User: The target is pseudoazurin from Hyphomicrobiales: MMSTDPNDPSVAMSFVPAFLKIEKGDTVIFEATQKGHNSATKKGMLPDGAKKWNGRINKSIEVTFDTDGTYGYFCVPHYSVGMVGLILVGDYSVNLEEARKVKQRGKAKKAFNALFEQADALK

The starting design is a 94-residue minibinder: GEEERLMRRLRRAMEKAGEAELYELLFEAIFDELEEQGLDAEDKADAFAIFREAMEEYFARRGGADPYEVIRRLMRRAVRRVLRRIRRRRRRRR

Here is the predicted structure of the unmutated complex.
């Protein structure tokens, strides 16, 4: 996971990659490569039974995905500037439309729309 | 209370940090204080959005002011606005 220059907040703040398709049982590491970032699940954007995560700022976390579904997540300090991500696990269709309907604000709205377009392209 | 503790942490960061490190220390101090207040990730994100808006508004209008005084005022305003918004949200859920 990569972040951009914290001295210039107008530089795009992003997870790298922001869109990921994986399989049940896979593990993703949210690496704290630059200061000022974390990763947390977006409310309503995870399948039933899955554990949410809420990493501390500047701390790497590791998440193993044992539940098929669509997972939306964000960087807490940078949500309003569009630092969001989408992880599709196995049969992600189980909650894709529910996740899509979650209301977003600011630049996160456009950013999530672009991620859901990528998910739609997989069909 | 919580506001005074946050302002004290910020003052220490400002006294020790060079200009380039100030934003890193501000974000960490804000995050830690909001975590201590028991805010979830969504509420913390709202707080950062309010803080960013307040900083942009203040710097656009004042320019050239003492940076320590500017940051202290912004932090107080941002914290008060965040707490007011959270109390409103809790009432609407009831």

How does it sit?

Reply: Mainly on target loops, through its second and third helices. Binder F27, F31 and F48 cover a patch including target I57, V76 and P77, while binder D32, E42 and D46 form salt bridges with target R56, K42 and R105, respectively. All structures here are computed, and each edit's effect is inferred from predictions rather than measured.

User: What do F27I and E42D do in the first trial?

Reply: Binder F27 rests on target P77 and H78. Binder E42 pairs with target K42, hydrogen-bonds to the K43 backbone and touches F74. The predicted effect is positive, so this design becomes the parent. I27 meets target G36, I57 and P77, the shorter D42 keeps both polar links, and binder Y23 gains a hydrogen bond to target H78. Either edit might improve the fit.

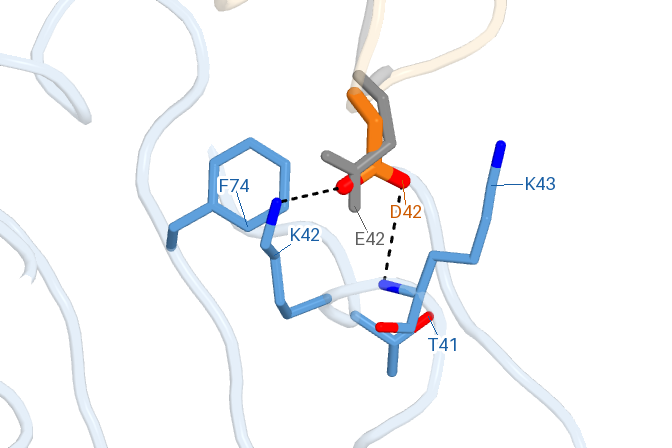
E42D beside target T41, K42, K43 and F74, with the old side chain gray, the new one orange and target residues blue. Dashes in these pictures mark polar contacts in a single prediction; only those that persist from model to model count as bonds in the text.

User: What about Q37L with F59Q?

Reply: Neither old residue holds a steady contact with the target. The edited design is expected to be a stronger binder, and both edits carry forward. The new residues make no lasting contact either, leaving the gain unexplained.

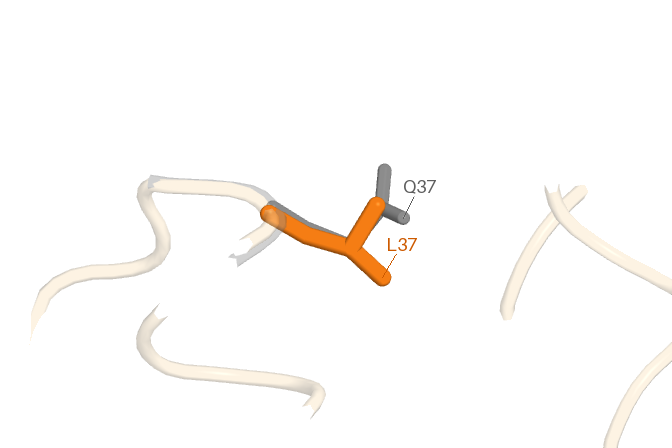
Q37L, with no target residue close enough to draw.

User: And R52Y?

Reply: In the parent, binder R52 lies against target V81. The predicted effect is negative, and arginine stays. Y52 touches target P77 and hydrogen-bonds to its backbone, but loses V81. A flexible, charged side chain may suit this edge better than a ring.

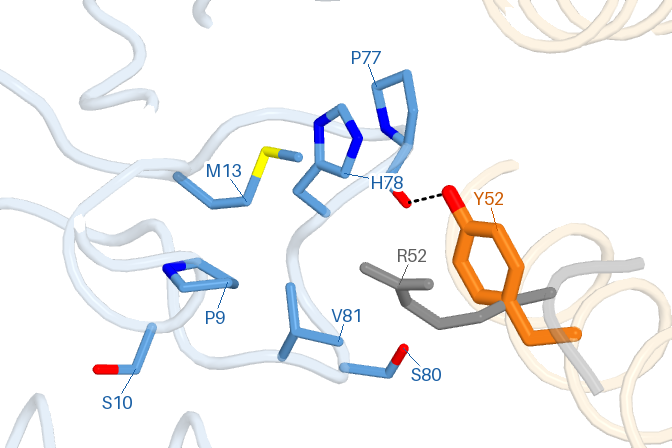
R52Y near target P9, P77, H78, S80 and V81.

User: How does F31Y fare?

Reply: Binder F31 nestles among target N38, R56, I57 and V76. Predicted binding is essentially unchanged, so the parent stands. Y31 retains the last three contacts and hydrogen-bonds to target N54 and the G55 backbone. Those bonds may only repay the cost of taking the hydroxyl out of water.

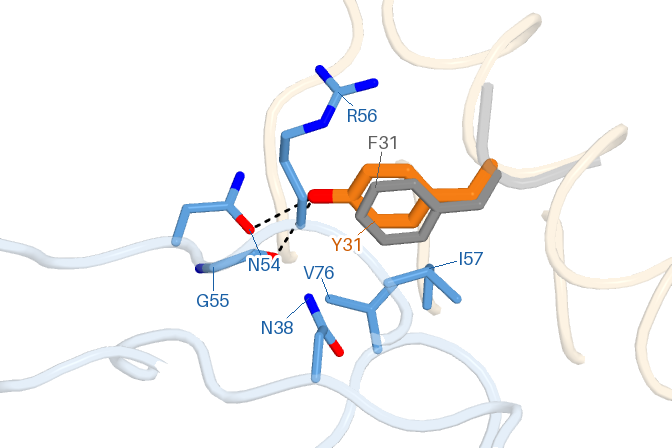
F31Y among target N38, N54, G55, R56, I57 and V76.

User: Suppose F31L comes with D42E?

Reply: That replaces the same ring, along with the aspartate holding target K42 and K43. A much weaker binder is expected, and neither edit is kept. L31 reaches only target I57, whereas E42 preserves the polar links. Losing the ring is the likelier cause, though this trial doesn't isolate it.

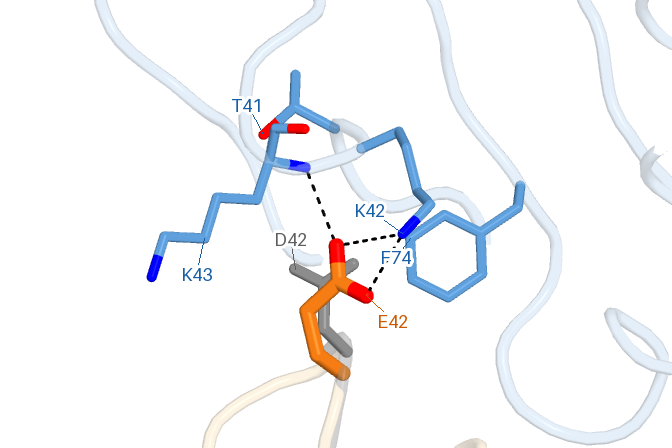
D42E beside target T41, K42, K43 and F74.

User: What happens with D42K and E56Q?

Reply: Binder D42 pairs with target K42, while binder E56 has no regular partner. The predicted effect is strongly negative, and the parent remains. No reliable binding arrangement emerges, so new contacts can't be read. Placing a lysine beside two target lysines plausibly swaps attraction for repulsion.

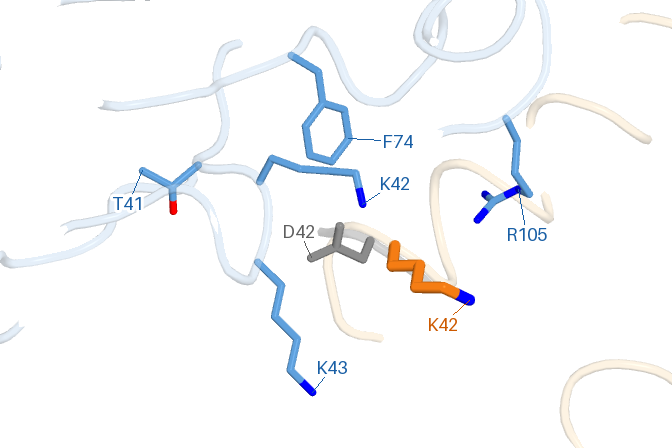
D42K with target T41, K42, K43, F74 and R105.

User: How about F48I alone?

Reply: Binder F48 covers target V76 and P77. With isoleucine, the design is expected to bind far more weakly, so phenylalanine stays. I48 touches the same pair, but binder I27 loses target G36 and I57, and binder E24 loses target K35. The broad ring may help seat the neighbouring helix.

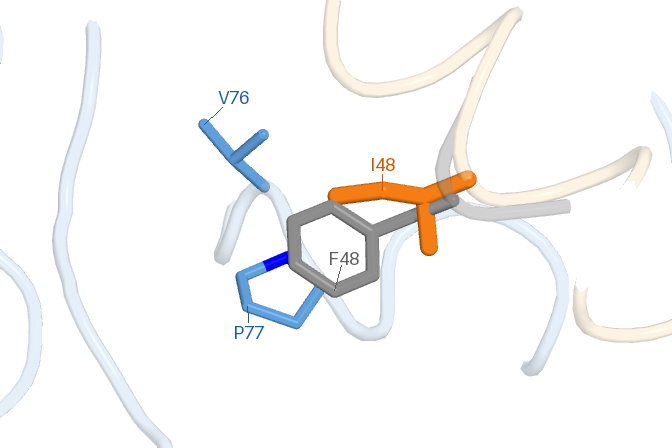
F48I against target V76 and P77.

User: What does L6F do?

Reply: Binder L6, in the first helix, has no consistent target contact. The predicted effect is positive, and F6 joins the parent. It also stays off the target, so contacts offer no explanation, though it might alter the binder's own packing.

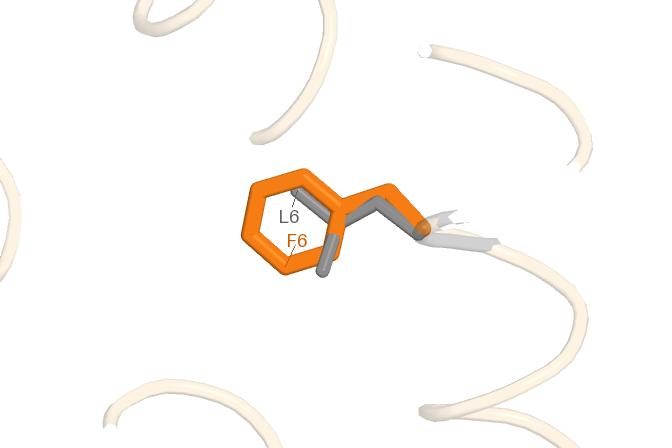
L6F, with no target residue within drawing range.

User: And E24V?

Reply: Binder E24 leans on target K35. The expected result is a weaker binder, and the edit is dropped. V24 still touches K35, but gives up a negative charge near that lysine. Valine is also less favorable in helices, which could contribute.

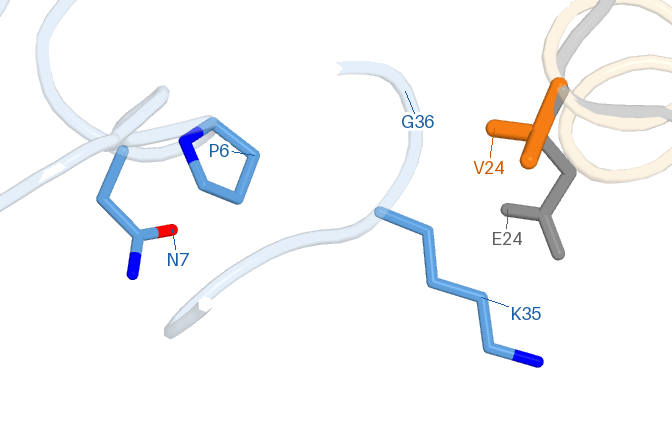
E24V near target P6, N7, K35 and G36.

User: What about F31H together with R52V?

Reply: Binder F31 has its usual partners, and in this parent R52 touches target P9 and hydrogen-bonds to its backbone. Together the edits have a negative predicted effect, so both are discarded. H31 keeps only target I57, and V52 merely grazes target P77, S80 and V81. Both smaller side chains seem to lack reach, and either could be responsible.

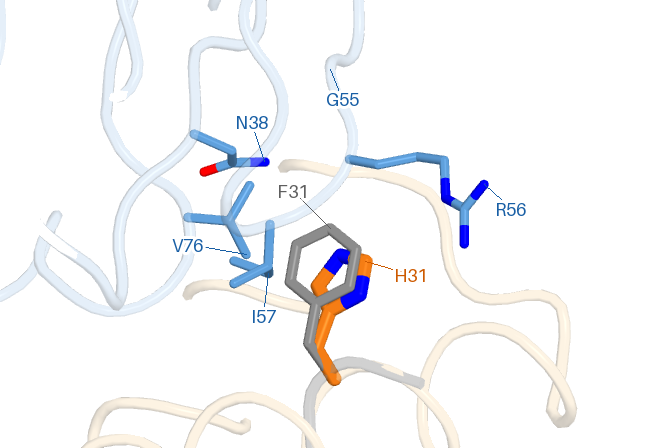
F31H among target N38, G55, R56, I57 and V76.

User: How do Y58L and V79A turn out?

Reply: Binder Y58 and V79, in the third and fourth helices, lack steady target contacts. The design is expected to be a far weaker binder, leaving the parent in place. Neither replacement engages the target. Shrinking both might loosen the binder's core, but the contacts don't establish a cause.

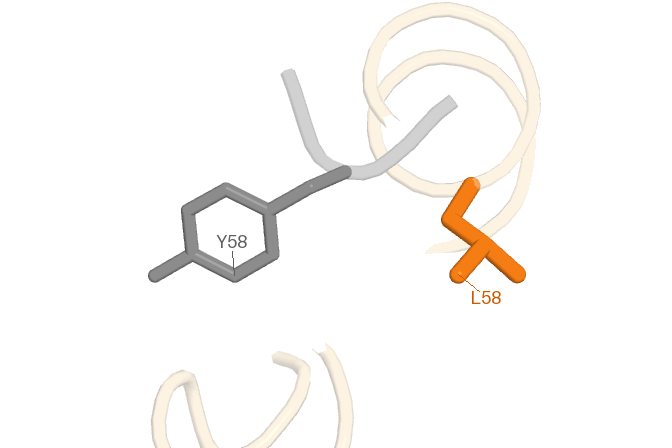
Y58L, with the old binder laid onto the new pose and no target residue close enough to draw.

User: What if F31Q is paired with A45H?

Reply: Binder F31 fills its usual site, and A45 tucks against target F74 and Y79. The predicted effect is sharply negative, and neither is adopted. Q31 retains only target I57. H45 adds target V76, yet binder D40 loses its salt bridge to target K43. The missing phenyl ring, crowding at 45, or both could account for it.

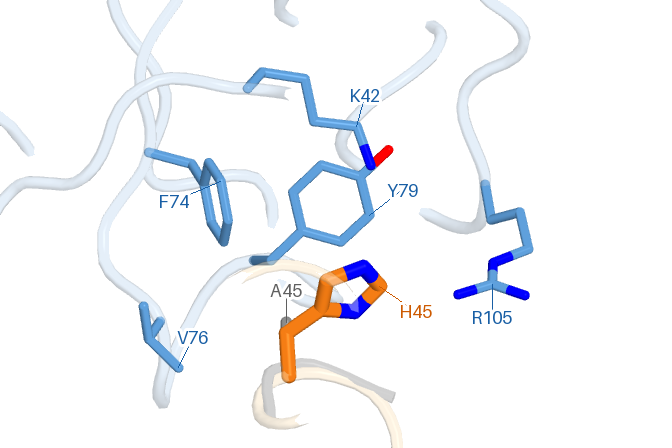
A45H beside target K42, F74, V76, Y79 and R105.

User: And D46Y with E56Q?

Reply: Binder D46 forms a salt bridge with target R105, while E56 just brushes target P9. This version is expected to bind more weakly, so the parent is retained. Neither new residue finds a stable partner. The lost charge pair is the likelier reason, although both edits remove an acid.

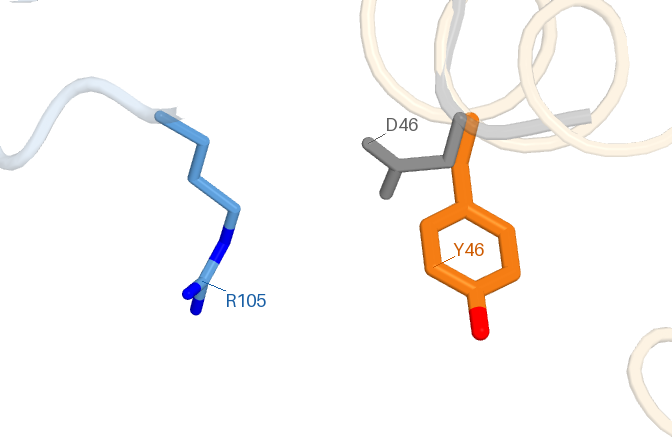
D46Y near target R105.

User: What does I27S do?

Reply: Binder I27 fits against target G36, I57 and P77. For serine the predicted effect is negative, and isoleucine stays. S27 scarcely reaches target I57, and is probably too small and polar to cover this patch.

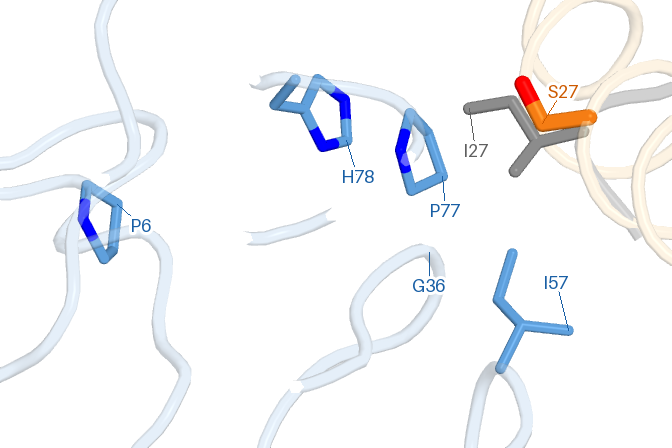
I27S near target P6, G36, I57, P77 and H78.

User: How about K44E with D46N?

Reply: Binder K44 lies along target V76, and D46 pairs with target R105. A much weaker binder is predicted, and the parent is unchanged. The pose shifts: E44 only skims target S80 and G106, N46 has no steady partner, and binder F31 loses target N38 and V76. Either edit could be unseating the interface.

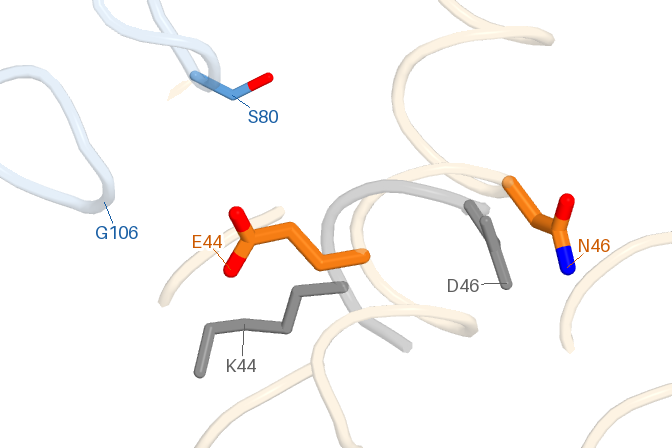
K44E and D46N with target S80 and G106, the old binder laid onto the new pose.

User: What about E24R with F48I?

Reply: Binder E24 touches target K35, and F48 covers target V76 and P77. The predicted effect is negative, so neither carries forward. I48 keeps both partners, but binder I27 again loses target G36 and I57. R24 touches target P6, G36 and the like-charged K35, with a backbone hydrogen bond to N7. The drop is milder than for F48I alone, so R24 may partly compensate, though this parent also carries L6F.

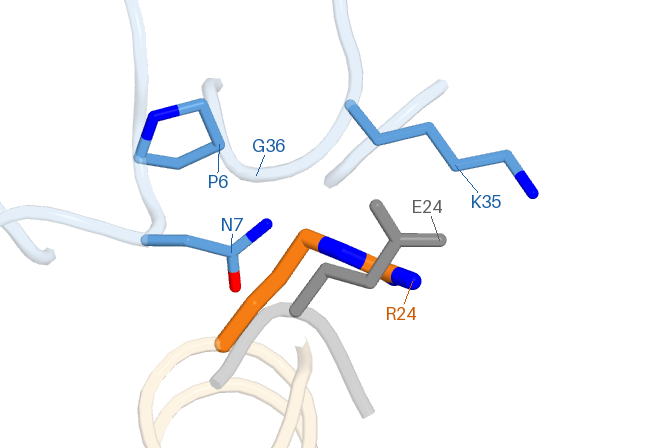
E24R near target P6, N7, K35 and G36.

User: Which design is best overall?

Reply: The one carrying L6F, F27I, Q37L, E42D and F59Q: GEEERFMRRLRRAMEKAGEAELYELLIEAIFDELEELGLDADDKADAFAIFREAMEEYQARRGGADPYEVIRRLMRRAVRRVLRRIRRRRRRRR

It is expected to be a much stronger binder than the start, and its interface is predicted with confidence. In this model, binder Y23, R52 and Q59 all touch target P9.

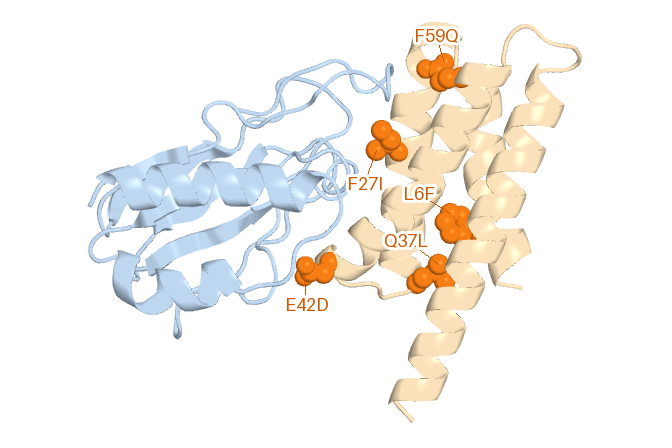
The final complex, with the target pale blue, the binder pale orange and side chains that differ from the start as orange spheres.

User: So what does this target want from a binder?

Reply: The predictions favor hydrophobic cover over target I57, V76 and P77: isoleucine at binder position 27, phenylalanine or tyrosine at 31, and phenylalanine at 48. Around that patch they favor acids, with binder D40 and D42 facing target K43 and K42, and binder D46 facing target R105. They also support keeping binder E24, K44, A45 and R52, though the evidence for K44 and A45 comes only from paired edits.

They disfavor smaller side chains at binder 31 and 48, serine at 27, lysine at 42 and loss of the acid at 46. Positions away from the target appear to matter too: binder F6 and the L37/Q59 pair improve predicted binding, while shrinking Y58 and V79 together greatly weakens it.